Antibody binder design against an HTH dtxR-type domain-containing protein

The target is the HTH dtxR-type domain-containing protein from the Terrabacteria group: MIKLTPSQEDYLETIYLEAEKNGCAKVTDIAKLLDVKKASVTGALSSLCEKGLINYAPYAPITLTAEGEKEAKKILQRHEVMSVFLKNILHLSEDESTLNACRMEHIMTEEMFSRIKSFSAFIQDYCSKNQDFSRQIENLYK
The starting binder is an antibody Fv, heavy chain (H:) and light chain (L:), each numbered sequentially: VH: EVQLQESGPSLVKPSQTLSLTCSVTGDSITTGWWNWIRKFPGNKLEYMGYINLYGRIYYNPSLESRISITRDTSKNQYYLQLNSVTTEDTATYFCARISRYGGSNYWGQGTTLTVSS VL: QAVVTQESALTTSPGETVTLTCRSSTGAVTTDNYANWVQEKPDHLFTGLIGGTSNRIPGVPARFSGSLIGDKAALTITGAQTEDEAIYFCALQEGNHLVFGGGTKLTVL

This is the structural model for those sequences.
């Protein structure tokens, strides 16, 4: 039951993405990406460390704990779930997907995200194994 | 030092689509938050929305059915589109880099748009 | 949803200290609202002064400072100058939205 402020979510997500790209996150890169002062970054890192979400110590690389990785993946999956659903399941254009993603992400519950995720995975898997069904879906949107 | 410059038409007819470009120099639009704000006659400011470092978008709910914010990172530009304009959309439009967390507060020069027949 | 309220007008004199305030209808203004202050001069010249409650934007004169006073965000001009005559807007972050106040017209006589 970890409660994060919107700011803390942005930091945790950014740390996760930088660690995936570079093996670890750096204070200077986080500050540049989020457009904040380094002092604000160090304060946020201390807070996330207190919550058990990151490993943060002097002269050591910034990395996520197992729980931090779990929480960052939840945040990232909300964004990815919308992208997959709108673009890959509904075959919407980039512009239409962008407009609707903004609207839907702000009003949906965790249960709705979870079900959209499961439905999208099921449909993608079924379409990959069933060409007749895949064609029917494409024709439905024509 | 980051600089922002709006460009687009100064006159649009009712029911048409307003399209504005913000050209950014001095920093990449792949960092921070990039905003659109408009100022109505009578000194009222309205926040329209943003596109952020990840290309994620927020729209003011009052405009949600009509607004689109997009970007082109290769040109370091971001865009505002407002559909179905009326005379109530007559305003000066600003692009701005305003940090959600306190690092930036930089505004373009603004471009005045009149919606008239 | 939130309403941000500022004084409609204030008058000061050159050399005086003046404080403009910014109040939220949803509760006390805190550092989590990341208060921004912007100055408007004639012909829609907008200059950002303060971000994140108290961070002075580079190039802004040292006489401008941002703070929290009680339940409000505040912009203080220490030693006001005649060129400070302008309209001052605050903006408070509420979720993903920025809520602008109605602006304070500062007159320097």
């Amino acid at each position: 039951m970890i409660k994060l402020t919107p700011s803390q979510e942005d930091y945790l997500e950014t740390i996760y993405l930088e660690a995936e790209k570079n093996g670890c996150a750096k204070v200077t890169d986080i500050a540049k990406l989020l457009d904040v002062k380094k002092a604000s970054v160090t304060g946020a890192l201390s807070s996330l460390c207190e919550k058990g979400l990151i490993n943060y110590a002097p002269y050591a690389p910034i990395t996520l704990t197992a729980e931090g990785e779990k929480e960052a993946k939840k945040i990232l999956q909300r964004h990815e779930v919308m992208s997959v659903f709108l673009k890959n399941i509904l075959h919407l254009s980039e512009d239409e997907s962008t407009l609707n993603a903004c609207r839907m992400e702000h009003i949906m519950t965790e249960e709705m995200f979870s079900r959209i995720k499961s439905f999208s995975a099921f449909i993608q898997d079924y379409c990959s194994k069933n060409q007749d069904f895949s064609r029917q879906i494409e024709n439905l949107y024509k | 030092e980051v600089q922002l410059q709006e460009s687009g038409p100064s006159l649009v007819k009712p029911s048409q689509t307003l399209s504005l470009t913000c050209s950014v120099t001095g920093d990449s639009i792949t960092t921070g938050w990039w905003n659109w704000i408009r100022k109505f006659p009578g000194n009222k400011l309205e926040y329209m929305g943003y596109i952020n470092l990840y290309g994620r978008i927020y729209y003011n709910p009052s405009l949600e059915s009509r607004i689109s914010i997009t970007r082109d990172t290769s040109k370091n530009q971001y865009y505002l589109q407002l559909n179905s304009v009326t005379t109530e959309d007559t305003a000066t439009y600003f692009c701005a880099r305003i940090s959600r967390y306190g690092g930036s507060n930089y505004w373009g020069q603004g471009t005045t748009l009149t919606v008239s027949s | 949803q939130a309403v941000v309220t500022q004084e409609s007008a204030l008058t000061t004199s050159p050399g005086e200290t003046v404080t403009l305030t910014c109040r939220s209808s949803t509760g006390a203004v805190t550092t989590d609202n990341y208060a921004n202050w912007v100055q408007e001069k004639p012909d829609h010249l907008f200059t950002g002064l303060i971000g994140g409650t108290s961070n002075r934007i580079p190039g802004v004169p040292a006489r401008f400072s941002g703070s929290l006073i009680g339940d409000k965000a505040a912009l203080t001009i220490t030693g006001a100058q005649t060129e400070d005559e302008a309209i001052y807007f605050c903006a408070l972050q509420e979720g993903n939205h920025l809520v602008f106040g109605g602006g304070t017209k500062l007159t320097v006589l």
All structures and binding outcomes here are computed, not measured, so experiments might show something different.

Does H:S104->T together with L:N96->D bring about stronger predicted binding than that of the parent sequence, the best design so far? In the parent, H:S104 in CDR-H3 hydrogen-bonds to target D35, and L:N96 in CDR-L3 has only slight contact with target H106.

No, predicted binding weakens, and the parent sequence stays. The new pose is too uncertain to read contacts from. One plausible reason is that aspartate adds negative charge close to an acidic stretch of the target, E9 and D10, but the two substitutions are not separated.

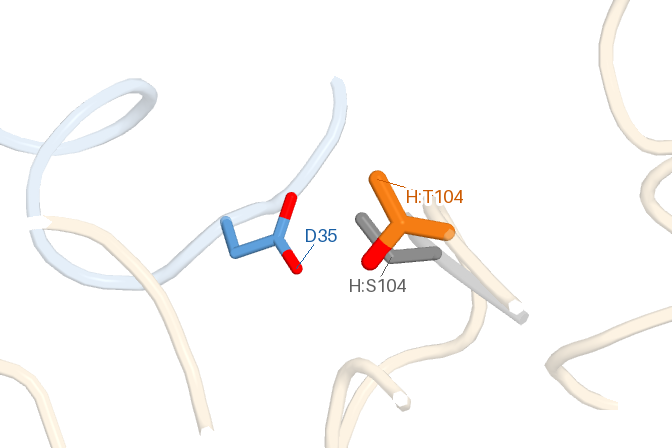
H:S104->T laid onto the earlier design's pose near target D35, with the old side chain gray, the new one orange and the target blue. In every panel, a dashed line is a polar contact in that particular model; the text goes by what most predictions agree on, which may be fewer bonds.

Characterise the predicted binding outcome of H:G103->A with L:Y34->E. H:G103 in CDR-H3 shares a backbone-to-backbone hydrogen bond with target D35, while L:Y34 in CDR-L1 just reaches target S7.

Impaired binding is predicted, so neither substitution is kept. No reliable contacts can be given for the new residues. Glutamate may be unwelcome for its negative charge near target D10, though the alanine could equally be at fault.

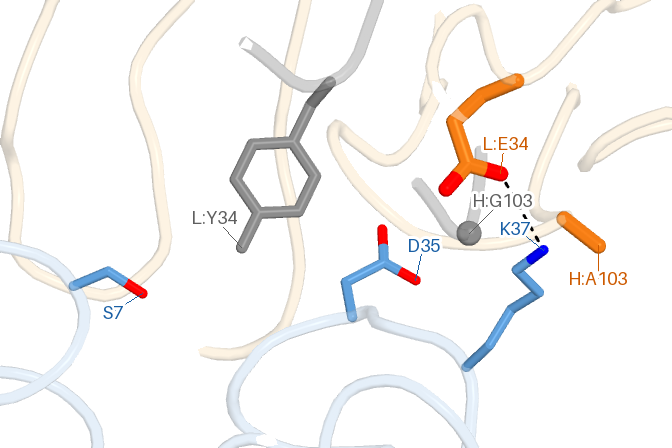
H:G103->A and L:Y34->E, with target S7, D35 and K37.

Is predicted binding lost with H:T31->I and L:N96->R? H:T31 in CDR-H1 packs against target K32 and L33; L:N96 makes its slight contact with target H106.

No, the model expects it to be gained, and both substitutions join the parent sequence. H:I31 keeps the packing on K32 and L33, and L:R96 forms salt bridges with target E9 and D10. Elsewhere, H:Y54 gives up a hydrogen bond to target T14. The arginine's positive charge probably suits this acidic patch, but the pair was scored as one.

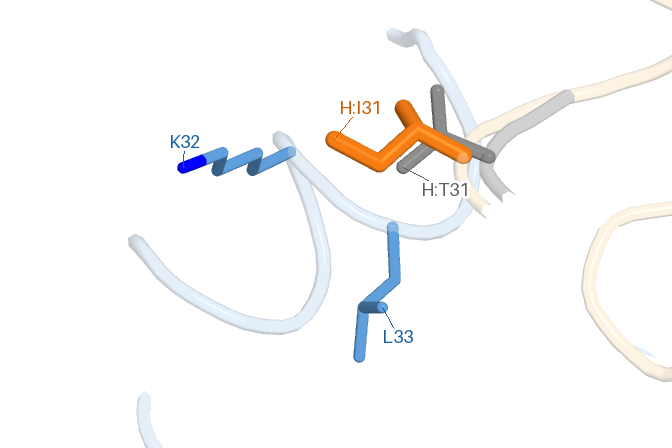
H:T31->I beside target K32 and L33.

Can you tell me whether H:I31->P improves or worsens predicted binding to the target? H:I31 packs against target K32 and L33.

It worsens it, by a large predicted margin, and isoleucine stays. The modelled pose is not dependable enough to list new contacts. Proline stiffens the backbone, which may disturb this loop, whose neighbour H:G32 bonds to the target through its own backbone.

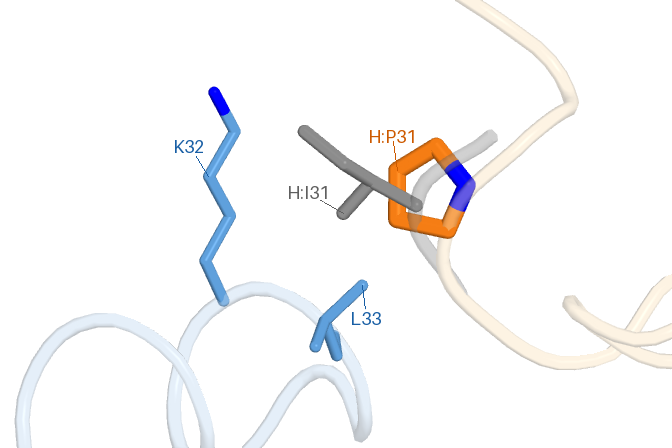
H:I31->P beside target K32 and L33.

Classify the effect of H:Y54->E plus L:G95->I on predicted interface affinity: enhancing, neutral or detrimental? H:Y54 in CDR-H2 packs on target L17, and L:G95 in CDR-L3 grazes target P6.

Strongly detrimental, by prediction; the parent sequence is unchanged. Where the new side chains settle is unclear. A negative glutamate near target E13 would likely be repelled, yet the isoleucine may share the blame.

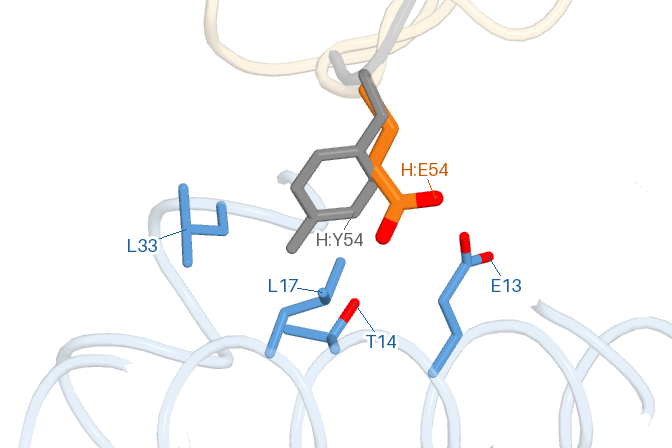
H:Y54->E laid onto the earlier design's pose, with target E13, T14, L17 and L33.

Is H:S99->R with L:G95->V predicted to bind more strongly than the parent sequence? The side chain of H:S99 in CDR-H3 hydrogen-bonds to the backbone of target D35, and L:G95 lightly touches target P6.

No, predicted binding falls sharply, and both substitutions are dropped. The new contacts cannot be read with confidence. Arginine's charge should suit D35, so its size may be the difficulty at H:99, although valine came along with it.

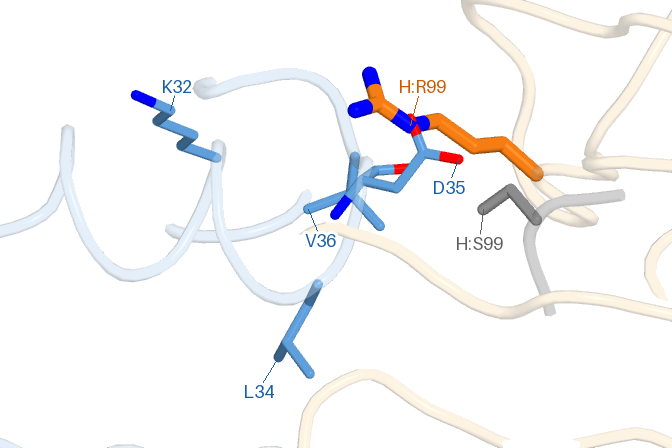
H:S99->R laid onto the earlier design's pose, with target K32, L34, D35 and V36.

Characterise the predicted binding outcome of H:W33->R alongside H:G103->H. H:W33 in CDR-H1 packs on target D10 and L34, and H:G103 has its backbone-to-backbone hydrogen bond with target D35.

Much impaired binding is predicted, and the parent sequence stands. The model does not place the altered interface firmly. Arginine lacks tryptophan's broad aromatic surface, a likely loss against L34, but histidine at H:103 could matter as much.

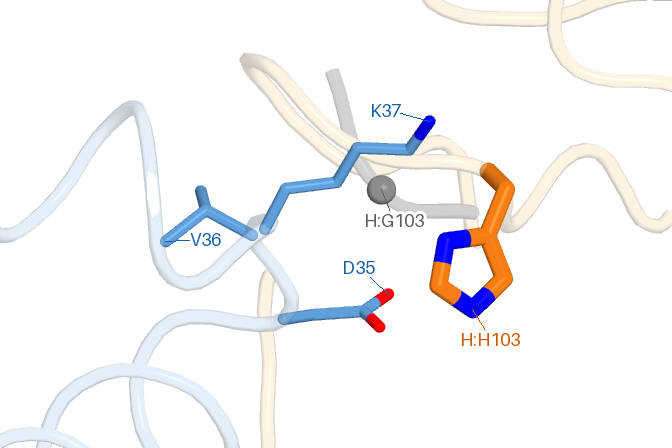
H:G103->H near target D35, V36 and K37.

Is predicted binding lost with H:G32->Y? H:G32 in CDR-H1 forms a backbone-to-backbone hydrogen bond with target L33.

Yes, predicted binding declines steeply, and glycine remains. No trustworthy set of new contacts emerges. Since this substitution stands alone, the result belongs to it; a bulky tyrosine probably crowds a spot where the backbone sits close to the target.

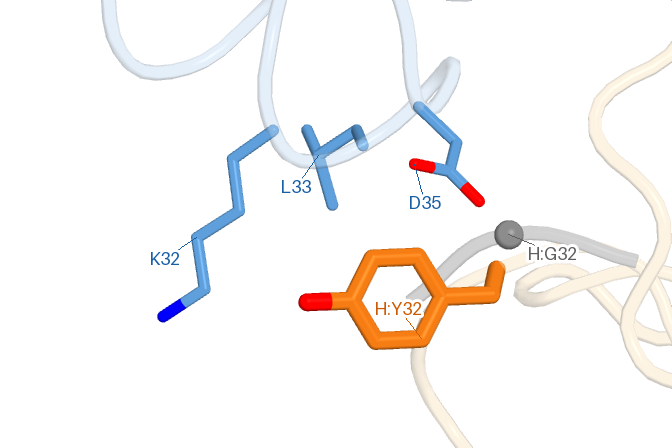
H:G32->Y with target K32, L33 and D35.

Can you tell me whether H:Y59->N and H:Y101->H together improve or worsen predicted binding? H:Y59 in CDR-H2 packs on target C102. H:Y101 in CDR-H3 packs on target S7, D10 and V36 and hydrogen-bonds to D10.

They worsen it, according to the model, and both tyrosines stay. The resulting contacts are uncertain. Both new side chains are smaller and more polar than tyrosine, which may cost packing, but this step cannot say which one matters.

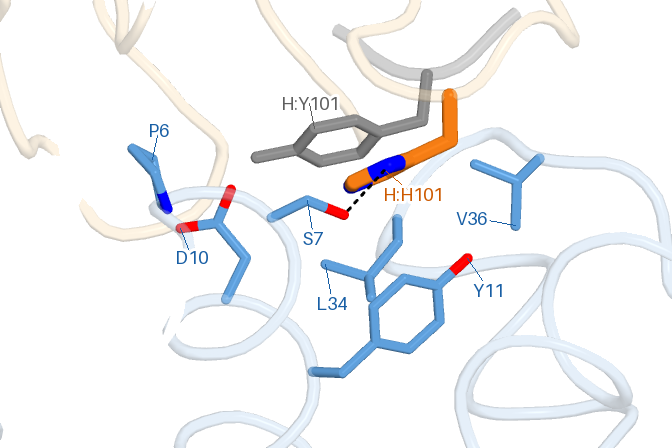
H:Y101->H with target P6, S7, D10, Y11, L34 and V36.

Classify the effect of H:Y54->N on predicted interface affinity: enhancing, neutral or detrimental? H:Y54 packs on target L17.

Enhancing, by prediction, and asparagine enters the parent sequence. H:N54 packs on target E13 and L17 and hydrogen-bonds to T14. Elsewhere, H:W33 gains a hydrogen bond to the backbone of L34, H:L53 packs on L34, and the backbone of H:S104 bonds to D35. A compact, uncharged, polar side chain seems to suit this mixed spot.

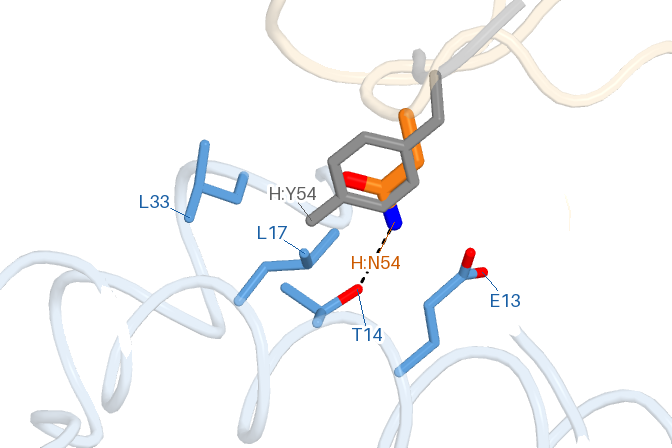
H:Y54->N with target E13, T14, L17 and L33.

Does H:Y59->R with H:S104->I raise predicted binding above that of the parent sequence? H:Y59 now touches target L99 only slightly, while H:S104 hydrogen-bonds to target D35 through both backbone and side chain.

No, binding is predicted to be far weaker, and the parent sequence holds. The new arrangement is too doubtful to describe. Isoleucine is bulkier than serine and has no hydroxyl to offer D35, a probable handicap, though the arginine may contribute.

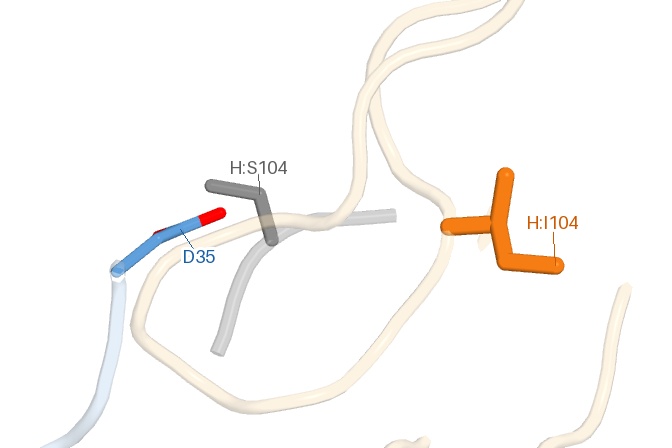
H:S104->I laid onto the earlier design's pose beside target D35.

Characterise the predicted binding outcome of H:R56->S with H:Y59->E. H:R56 in CDR-H2 packs on target E13 and H79, with a salt bridge to E13 and a hydrogen bond to H79; H:Y59 has its slight contact with target L99.

Severely impaired binding is predicted, and neither substitution is kept. The model offers no firm new contacts. Serine carries no charge to pair with E13, a likely part of the loss, but the effect of glutamate at H:59 is not separated.

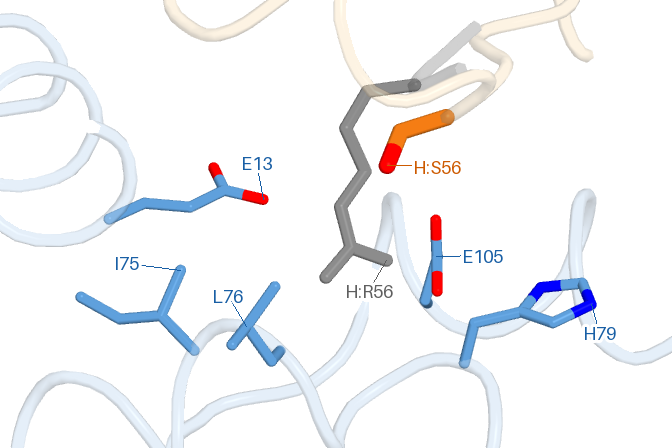
H:R56->S with target E13, I75, L76, H79 and E105.

Is predicted binding lost with H:S99->K plus H:G103->I? H:S99 packs on target D35 and hydrogen-bonds to its backbone, and H:G103 lies at the edge of contact with target D35 and V36.

Yes, a large decline is predicted, and the parent sequence is retained. The new contacts remain unresolved. Both replacements are much larger than the originals, so crowding is a reasonable guess, with no way to divide it between them.

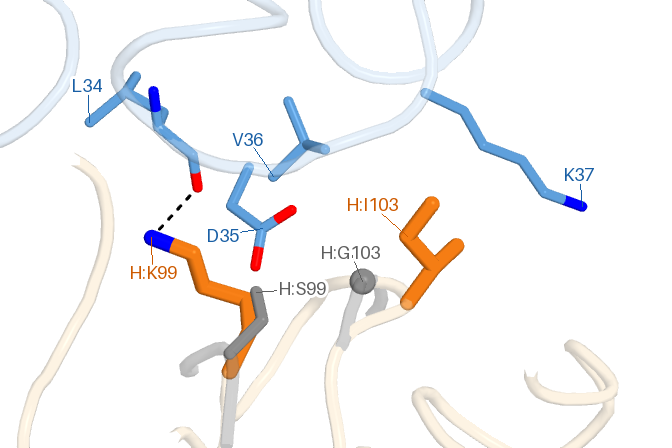
H:S99->K and H:G103->I with target L34, D35, V36 and K37.

Can you tell me whether H:Y101->H, on its own, improves or worsens predicted binding? H:Y101 packs on target S7, D10 and V36 and hydrogen-bonds to D10.

It worsens it greatly, the model predicts, and tyrosine stays. H:H101 still hydrogen-bonds to D10, adds a hydrogen bond to S7, and packs on S7, D10, Y11 and V36. These local contacts do not explain the drop. Losses elsewhere may: H:W33 loses its hydrogen bond to the L34 backbone, and H:N54 loses its bond to T14 and its packing on L17.

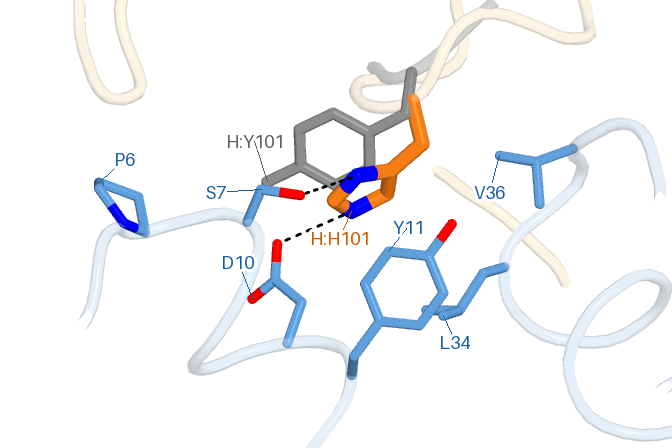
H:Y101->H, tested alone, with target P6, S7, D10, Y11, L34 and V36.

Classify the effect of H:G32->S with L:I57->V on predicted interface affinity: enhancing, neutral or detrimental? H:G32 has its backbone-to-backbone hydrogen bond with target L33, and L:I57 in CDR-L2 has no steady target contact.

Enhancing, by prediction, and both substitutions are carried forward. H:S32 keeps the bond to L33 and adds packing and a hydrogen bond to D35, while L:V57 still touches nothing steadily. L:N55 gains a hydrogen bond to K37, but H:W33, H:S99 and the backbone of H:S104 each lose one, to L34, D35 and D35. Serine is small and polar, which probably suits this place beside D35, though the pair was tested together.

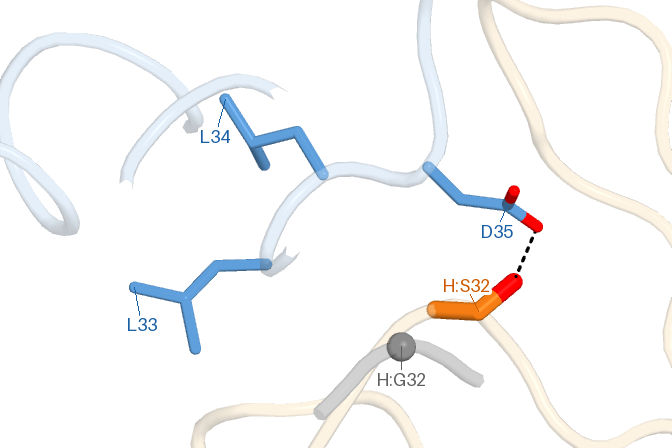
H:G32->S with target L33, L34 and D35.

Is H:N105->S with L:R56->K expected to bind more tightly than the parent sequence? Neither H:N105 in CDR-H3 nor L:R56 in CDR-L2 has a steady target contact.

No; predicted binding about matches the parent sequence, which is left as it was. The new residues make no steady contact either, and that fits the lack of effect.

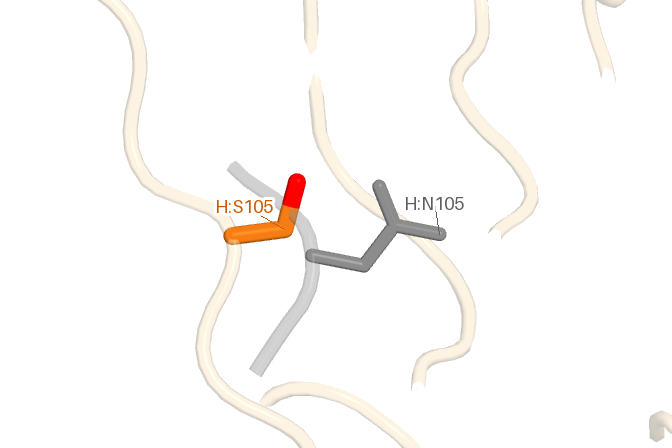
H:N105->S, with no target residue close enough to be drawn.

Characterise the predicted binding outcome of H:I31->T with L:R96->G. H:I31 packs on target K32 and L33; L:R96 packs on target P6 and forms salt bridges with E9 and D10.

Greatly impaired binding is predicted, and the parent sequence keeps both residues. H:T31 holds the same packing, but L:G96 has no steady contact. H:R100 gains a salt bridge with D10 and L:N55 packs on K37, while H:N54 loses its contacts with E13, T14 and L17. Losing the arginine's charge beside E9 and D10 is a likely cause, though not an isolated one.

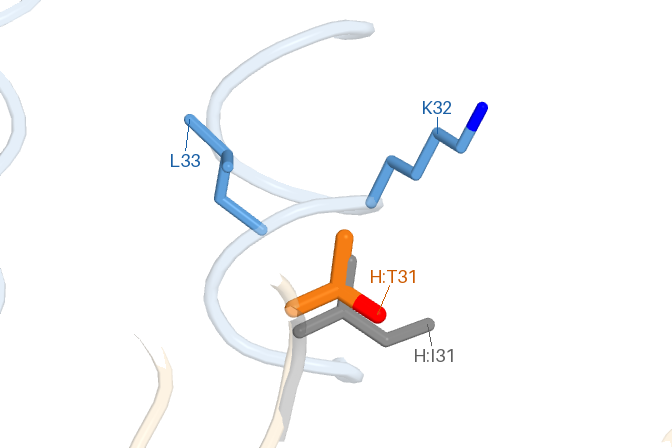
H:I31->T with target K32 and L33.

Which design is best overall? It is the parent sequence as it now stands, carrying H:T31->I, H:G32->S, H:Y54->N, L:N96->R and L:I57->V. It is predicted to bind far better than the start, with moderate confidence in its interface: VH: EVQLQESGPSLVKPSQTLSLTCSVTGDSITISWWNWIRKFPGNKLEYMGYINLNGRIYYNPSLESRISITRDTSKNQYYLQLNSVTTEDTATYFCARISRYGGSNYWGQGTTLTVSS VL: QAVVTQESALTTSPGETVTLTCRSSTGAVTTDNYANWVQEKPDHLFTGLIGGTSNRVPGVPARFSGSLIGDKAALTITGAQTEDEAIYFCALQEGRHLVFGGGTKLTVL

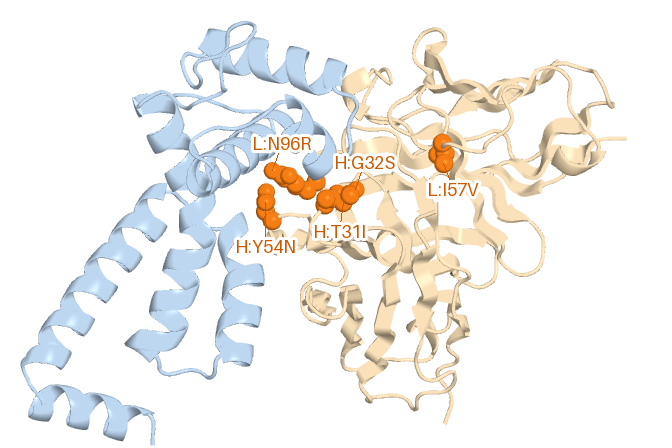
The whole final complex, target pale blue and binder pale orange, with the side chains that differ from the start as orange spheres.

What does this target want from a binder? The predictions favor positive charge facing its acidic residues: arginine at L:96 for E9 and D10, and at H:56 for E13. Both readings rest on paired substitutions. At H:54 they favor asparagine over tyrosine, a result seen in isolation; glutamate fared badly there, but in a pair.

Around D35 they favor small residues. Serine at H:32 does well in a pair, while tyrosine there fails alone. Serine at H:99 and H:104 and glycine at H:103 outlast every replacement, though always in paired tests. For packing, they favor tyrosine at H:101, where histidine fails even alone, and, less certainly, tryptophan at H:33 and tyrosine at H:59. At H:31, isoleucine and threonine make the same contacts and proline is best avoided. Glycine at L:95 is also the safer choice, on paired evidence only. Positions without steady contact, such as H:105 and L:56, offer little to gain from the swaps tried.